Minibinder variants against a Bacillaceae DUF309 domain-containing protein

Target sequence: MNSPNAFIKFLLEFHCTRDYFECHEILEEYWKEEPSNRRNPVWVGFIQLAVSLYHYRRKNVKGASRSLSKAKRILMEQQMQVDALGIHFNALIELISRVESRLEQGKDYESISLPLKKPLLDLCMQESKERKLTWISQSDLNNYELINRHKTRDRSDVIKERTKQLQLRHTKE

Starting binder sequence: MFDFEDLSHDEKVEEGREYLARVEEASNEEFFDFKFAYLDAVVYSDEEPTEEEREVVERIWEETRRRR

Folding the sequences together gives this model.
């Protein structure tokens, strides 16, 4: 098993913070930095998985479904790379299929835990401890701060309107 | 809800440039929705992006850095 540092960081954000936007950014930066990374589809598969959960939590069912379908298609073709990263391939595909089923049934977002093989899991646990992060399993729907982050940001339209009104006032002066 | 998958290369460039011309009015939430949809259609697709599409993508990455 040989996982680059960027993938470890992705897994920490994915499981410790559930910050799927940051998950996306970490792997996108890694993917675009070197041509060899760009030729490896496995990274795009995990990028799309993070994007799907980002959309799902925000109740964008169409966006979640599209990204998840792309993630599944790509990862299904990358068994050797998925296994080499330290992920249980069959368990990963089953997990993604369960998320797809939940989307089709109109069920609410639930967090997932990626099926890490023991060497990768042990490494991630050590890294999370060193960074003082808590590995979140299921039930993060009870995490008030995570759930309410989007409610706080739902005031962005109000802030944008205030900024627009200030700009209009300055142009009149 | 952004969707660029069915557009031609030239249409993707035009739509991207049009959005970016007004990007300062967009919330972070709206901008990242745009970014994800655009990159899906242009960067994370089977077809190679054109030079003009790469220019739009670079501007999207620059805007991302401004918002982080």
């Amino acid at each position: 098993m040989n996982s680059p540092n960027a993938f470890i960081k992705f897994l920490l954000e994915f499981h410790c913070t559930r910050d799927y936007f940051e998950c996306h950014e970490i792997l996108e930066e890694y993917w675009k930095e070197e041509p060899s990374n760009r030729r490896n589809p496995v990274w795009v598969g995990f990028i799309q998985l993070a994007v799907s959960l980002y959309h799902y939590r925000r109740k964008n069912v169409k966006g979640a479904s599209r990204s998840l379908s792309k993630a599944k298609r790509i990862l299904m073709e990358q068994q050797m790379q998925v296994d080499a990263l330290g992920i249980h391939f069959n368990a990963l595909i089953e997990l993604i299929s369960r998320v797809e089923s939940r989307l089709e049934q109109g069920k609410d977002y639930e967090s997932i835990s990626l099926p890490l093989k023991k060497p990768l899991l042990d490494l991630c646990m050590q890294e999370s401890k060193e960074r003082k992060l808590t590995w979140i399993s299921q039930s993060d729907l009870n995490n008030y701060e995570l759930i309410n982050r989007h409610k706080t940001r739902d005031r962005s339209d109000v802030i944008k309107e205030r900024t627009k009104q200030l700009q209009l006032r300055h142009t009149k002066e | 809800m952004f969707d660029f998958e069915d557009l031609s290369h030239d249409e993707k460039v035009e739509e991207g440039r049009e959005y970016l011309a007004r990007v300062e009015e967009a919330s972070n939430e709206e901008f990242f929705d745009f970014k994800f949809a655009y990159l899906d259609a242009v960067v994370y697709s089977d077809e190679e992006p054109t030079e003009e599409e790469r220019e739009v993508v670079e501007r999207i990455w620059e805007e991302t850095r401004r918002r982080r």

Every structure and binding effect described here is a computational prediction, not a measurement.

1. The starting binder is the first template, the design to beat. F36->Q replaces a helix 2 ring that sits against target F21, H24, V51 and Y54. The resulting complex is likely far looser than the template's. Glutamine keeps only V51, and binder E29 and R68 lose salt bridges. A polar amide probably covers this largely hydrophobic patch poorly.

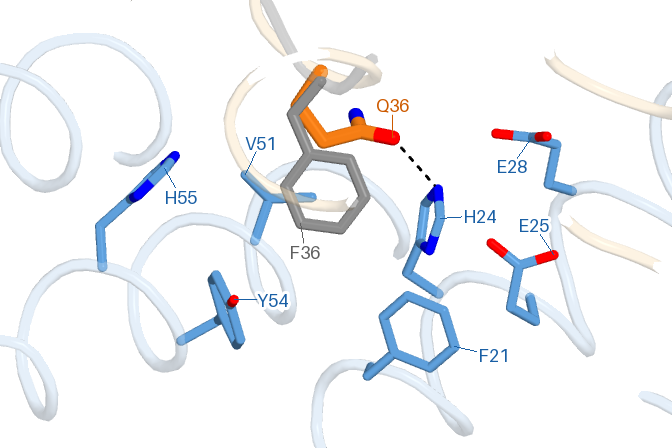
F36->Q near target F21, H24, V51 and Y54, with the old side chain gray, the new one orange and target residues blue. Each close-up shows one of several predicted models, with close polar atoms joined by dashes; some don't hold up in repeat predictions, and the text doesn't count them.

2. K12->R and E29->D come together. K12, in helix 1, has no lasting target contact, while E29, in helix 2, forms a salt bridge with target R58 and lies near the like-charged D154. Following these replacements, predicted binding is about unaltered. R12 makes no lasting contact either, and the shorter D29 touches R58 without the bridge, which may therefore be dispensable.

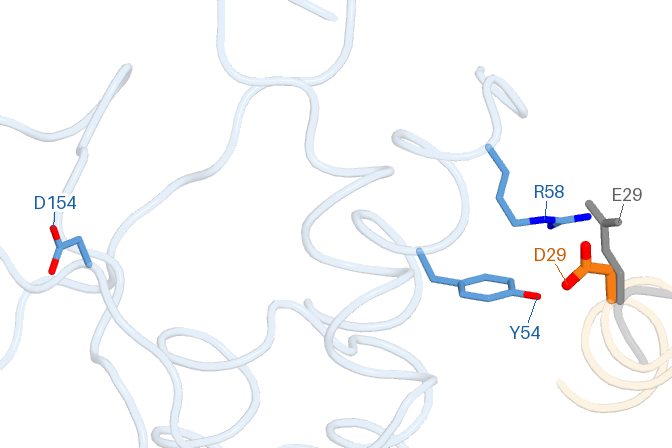
E29->D near target Y54, R58 and D154.

3. E29->D is paired with D40->N. D40, in helix 2, hydrogen-bonds to target Q48 and has a backbone hydrogen bond with target K70. The variant's affinity probably stays level with the template's. N40 keeps both bonds and rests against K70, D29 only grazes target Y54 and R58, and binder F36 reaches target H55. Small effects could be cancelling.

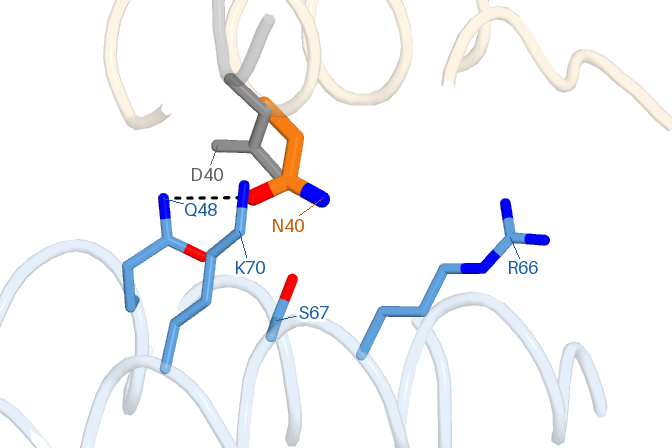
D40->N near target Q48, R66, S67 and K70.

4. S27->L changes a loop serine with no persistent target contact. When it is introduced into the template, predicted binding declines sharply. The variant cannot be placed reliably on the target, so contacts offer no explanation. A bulky hydrophobic residue may disturb the loop leading into helix 2.

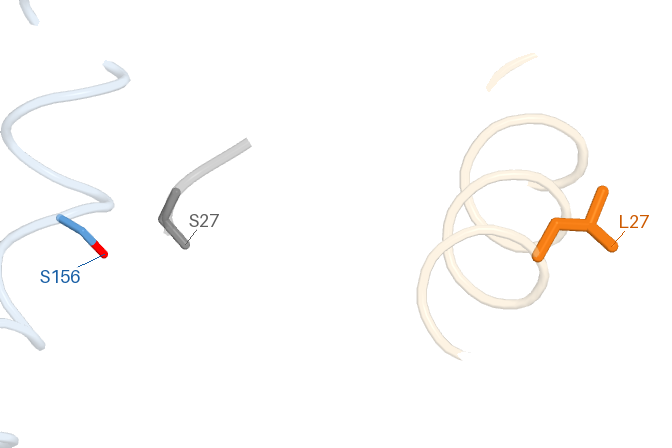
S27->L near target S156, with the variant laid onto the template's pose.

5. V43->H alters a loop residue lying against target W31. The predicted outcome, with the template as the point of comparison, is a loss. Histidine still meets W31, while binder D40 gains a salt bridge to target R66 and binder R68 loses one to target E25. A larger, more polar group may suit the tryptophan surface less well.

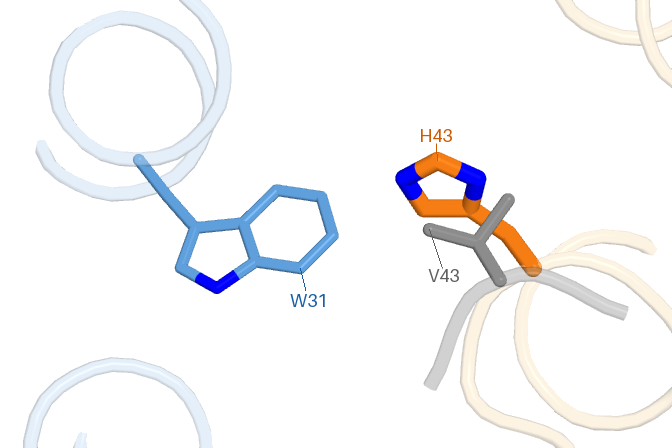
V43->H near target W31.

6. E29->Q removes the charge that pairs with target R58. Introducing it is expected to leave binding intact. Q29 still leans on R58, and binder D33 gains a hydrogen bond to target Y54. The bridge again looks dispensable, perhaps because its loss is offset by relief of repulsion from target D154.

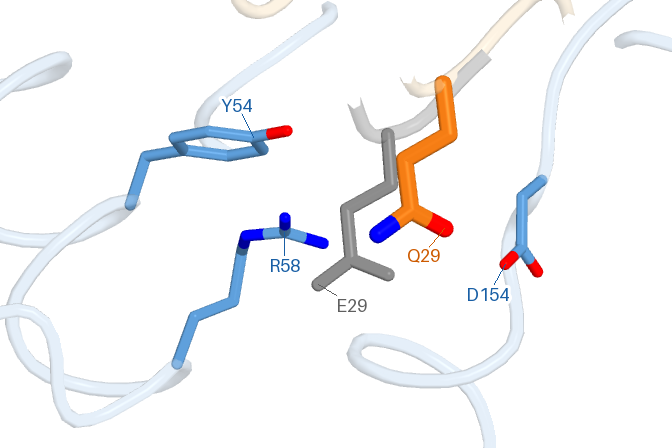
E29->Q near target Y54, R58 and D154.

7. E29->D and V43->P change the residues facing target R58 and W31, respectively. The complex bearing both is likely tighter than the template's, and this variant becomes the template. D29 only brushes target Y54 and R58, and P43 touches W31 lightly, so contacts do not explain the gain. Proline may stiffen the loop, but neither replacement is tested alone.

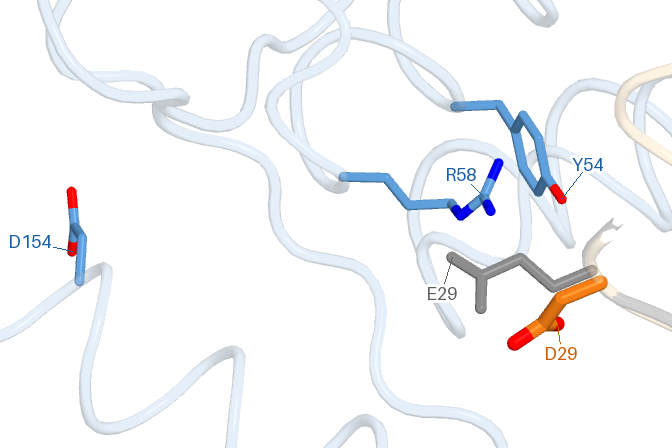
E29->D near target Y54, R58 and D154.

8. K12->R, at a position without steady contacts, is combined with D40->N. In this template, D40 has a salt bridge to target K70 as well as its hydrogen bonds with Q48 and K70. Following these replacements, predicted binding is reduced. R12 stays clear of the target, and neutral N40 keeps the hydrogen bonds but not the bridge. The lost charge is a plausible cause, though this pair cannot establish it.

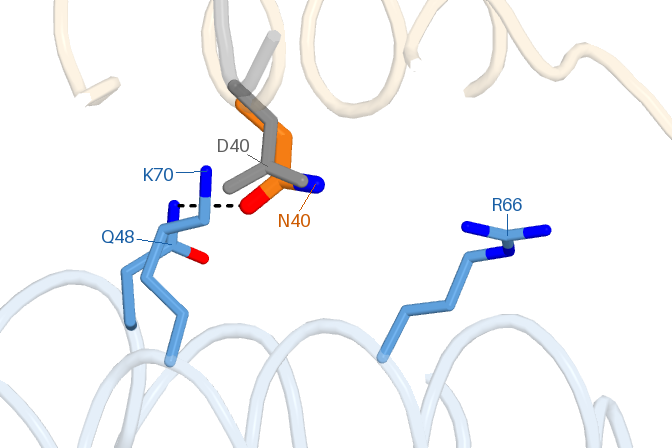
D40->N near target Q48, R66 and K70.

9. S45->G removes a loop side chain that just skims target K70. The variant's affinity probably sinks below the template's. G45 holds no steady contact. With so little contact to lose, the cost may come from added flexibility next to binder Y44.

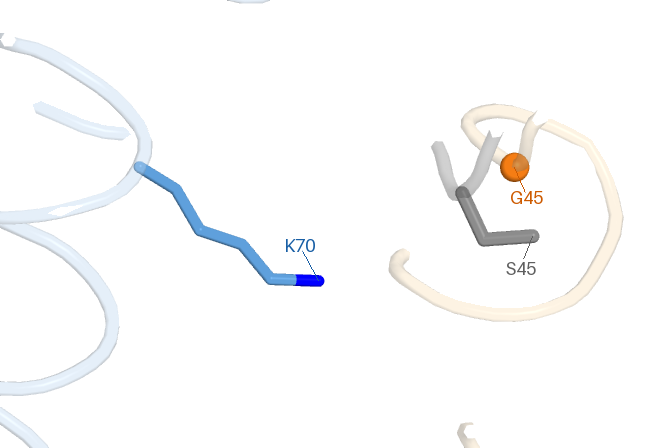
S45->G near target K70.

10. F32->V shrinks a helix 2 residue that rests on target F21. When it is introduced, predicted binding improves greatly, and the variant becomes the template. Valine contacts both F21 and Y54 of the target, and binder Y44 switches its hydrogen bond from target E28 to H24. A compact hydrophobic group probably lets the helix settle better against these aromatic rings.

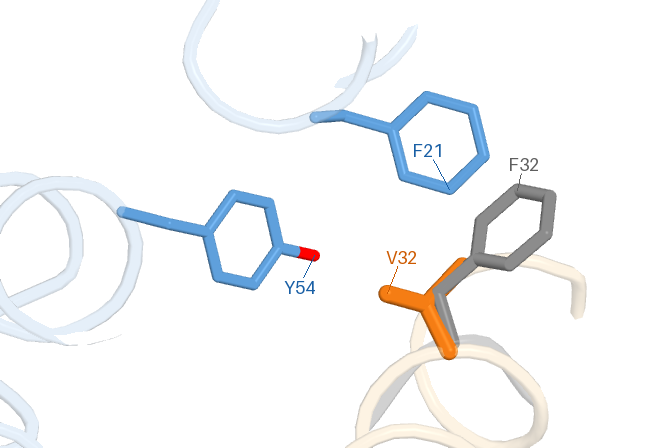
F32->V near target F21 and Y54.

11. D33->E lengthens the helix 2 acid that forms a salt bridge with target R58. Relative to the template, the predicted outcome is a loss. E33 keeps the bridge and binder D29 gains one to R58, so the contacts do not account for the result. The longer side chain may cost more to hold in place.

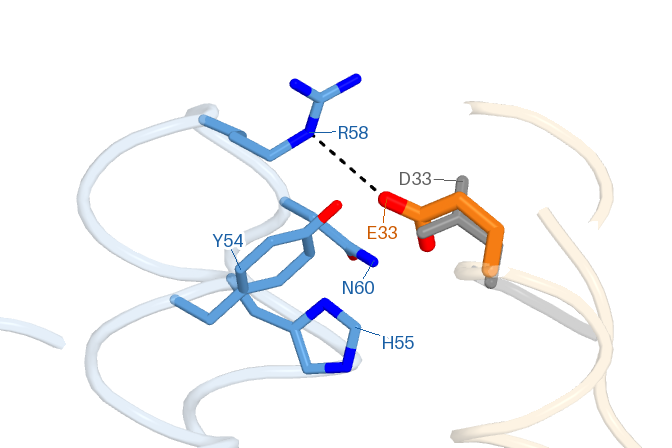
D33->E near target Y54, H55, R58 and N60.

12. D40->N is made alone, in a template where D40 hydrogen-bonds to target Q48. Introducing it is expected to lower binding steeply. N40 keeps that bond and adds a backbone hydrogen bond with target K70, so no lost contact there explains the drop. Negative charge near target R66 and K70 may matter, though the level result of variant 3 suggests that this depends on context.

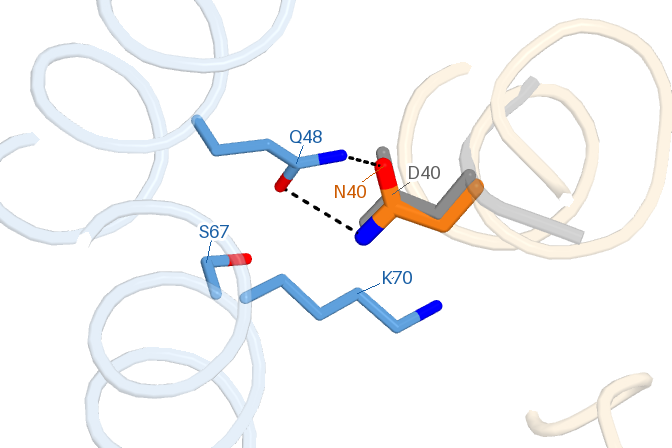
D40->N near target Q48, S67 and K70.

13. E5->Y replaces a loop acid that forms a salt bridge with target K70. The resulting complex is likely looser than the template's. Tyrosine gives up the bridge and lies against target R66, while binder D3 gains a bridge to target K62. The ring may be a poor fit for this charged surface.

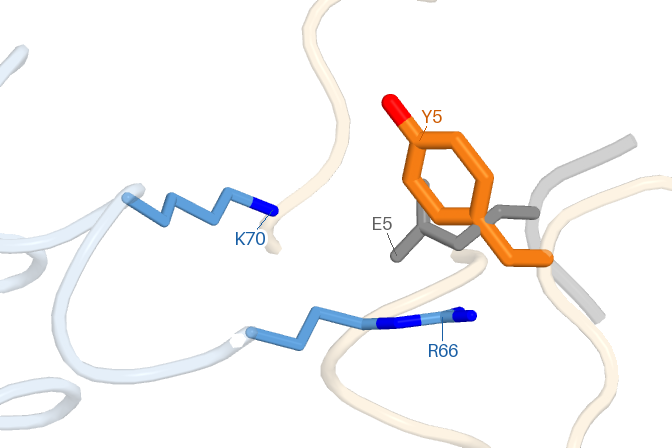
E5->Y near target R66 and K70.

14. D40->N, at the partner of target Q48, comes with T64->N, at a helix 3 residue in faint contact with target E25. Following these replacements, predicted binding is reduced. N40 hydrogen-bonds to Q48 and K70, N64 hydrogen-bonds to E25, and binder R68 gains a salt bridge to target E22. The added contacts apparently do not offset the cost of D40->N seen in variant 12, and the effect of T64->N alone is unknown.

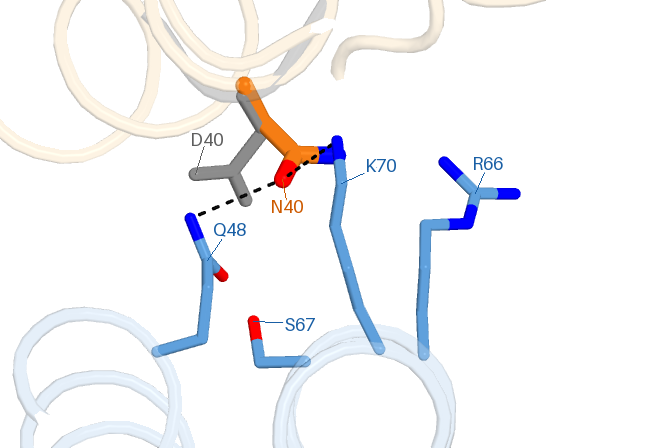
D40->N near target Q48, R66, S67 and K70.

15. Y44->Q replaces a loop tyrosine that hydrogen-bonds to target H24 and nestles against target W31, V44 and I47. The variant's affinity probably sinks far below the template's. No dependable bound arrangement emerges. Glutamine can form hydrogen bonds, but it lacks the broad ring that presumably anchors the loop in this hydrophobic patch.

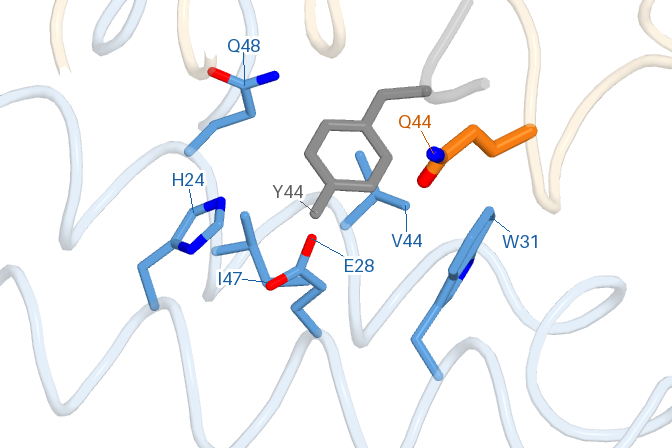
Y44->Q near target H24, W31, V44 and I47, with the variant laid onto the template's pose.

16. V32->L enlarges the residue against target F21 and Y54. When it is introduced, predicted binding declines. Leucine also reaches target H55, but the binder shifts, and its D3, E5 and D33 lose their salt bridges to target R66, K70 and R58. Together with the phenylalanine comparison, this suggests that the site favors a small side chain.

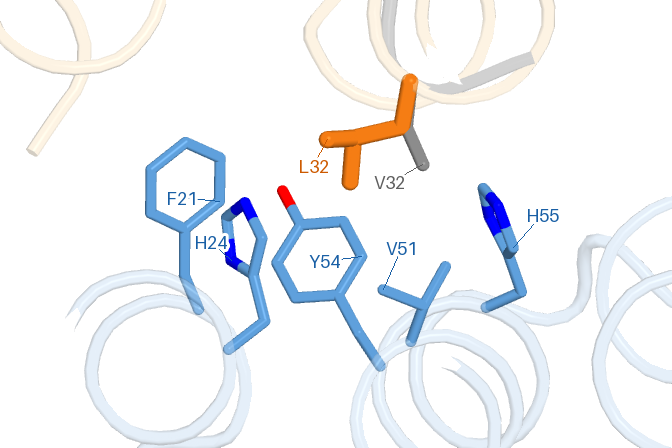
V32->L near target F21, Y54 and H55, with the template laid onto the variant's pose.

17. E5->R reverses the charge of the loop residue paired with target K70. Against the template, the predicted outcome is a gain, and this variant becomes the template. R5 lies along target R66 despite their like charges, and binder Y44 gains a backbone hydrogen bond with K70. Tyrosine also loses the bridge and touches R66, so neither change explains the difference. Arginine's flexible chain may allow better seating.

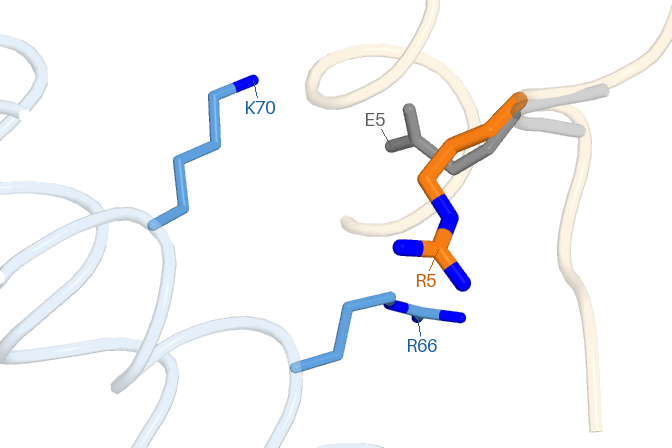
E5->R near target R66 and K70.

18. R5->Y and F36->L change the residue against target R66 and the ring against target F21, H24, V51 and Y54. Introducing them is expected to lower binding greatly. Y5 still touches R66, but L36 no longer reaches V51, and binder V32 and P43 lose touch with target Y54 and W31. Leucine may underfill the patch, but tyrosine at position 5 also fares poorly in variant 13, so either could be responsible.

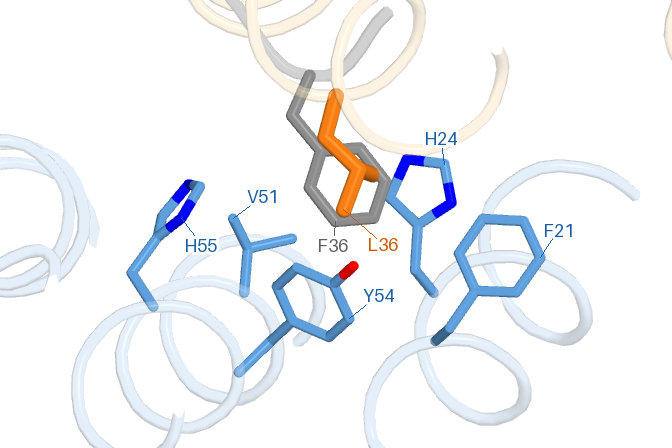
F36->L near target F21, H24, V51, Y54 and H55.

The best design is variant 17, which carries E5->R, E29->D, F32->V and V43->P and is predicted to bind far better than the starting binder.

Final binder sequence: MFDFRDLSHDEKVEEGREYLARVEEASNDEFVDFKFAYLDAVPYSDEEPTEEEREVVERIWEETRRRR

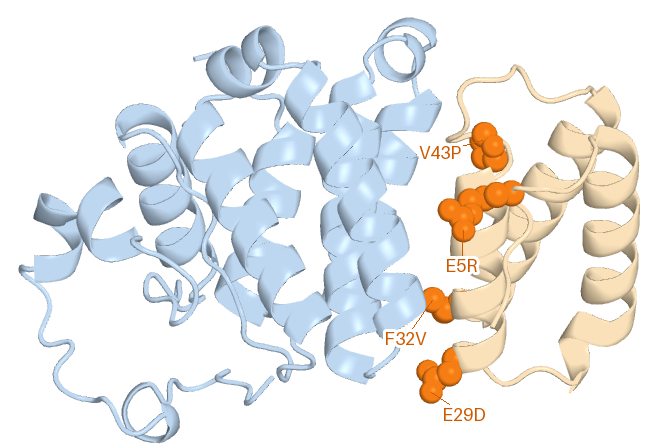
The final complex, with the target pale blue, the binder pale orange and side chains that differ from the start as orange spheres.

The predictions favor two aromatic anchors on the binder: F36 against target F21, H24, V51 and Y54, and Y44 against target W31, V44 and I47. Beside F36, position 32 does best with compact valine. Aspartate is preferred at 40, near target Q48 and K70, and at 33, opposite target R58. Arginine is favored at 5, against target R66, and proline at 43 is favored together with aspartate at 29, a position that does not need its salt bridge. Binder K35, W61 and R68 contact the target's acidic E25 and E28 patch but are untested.

The predictions argue against glutamine at either anchor, larger residues at 32, glutamate at 33, asparagine at 40, histidine at 43 and tyrosine at 5. They also disfavor leucine at 27 and glycine at 45, loop positions that matter despite little direct contact with the target.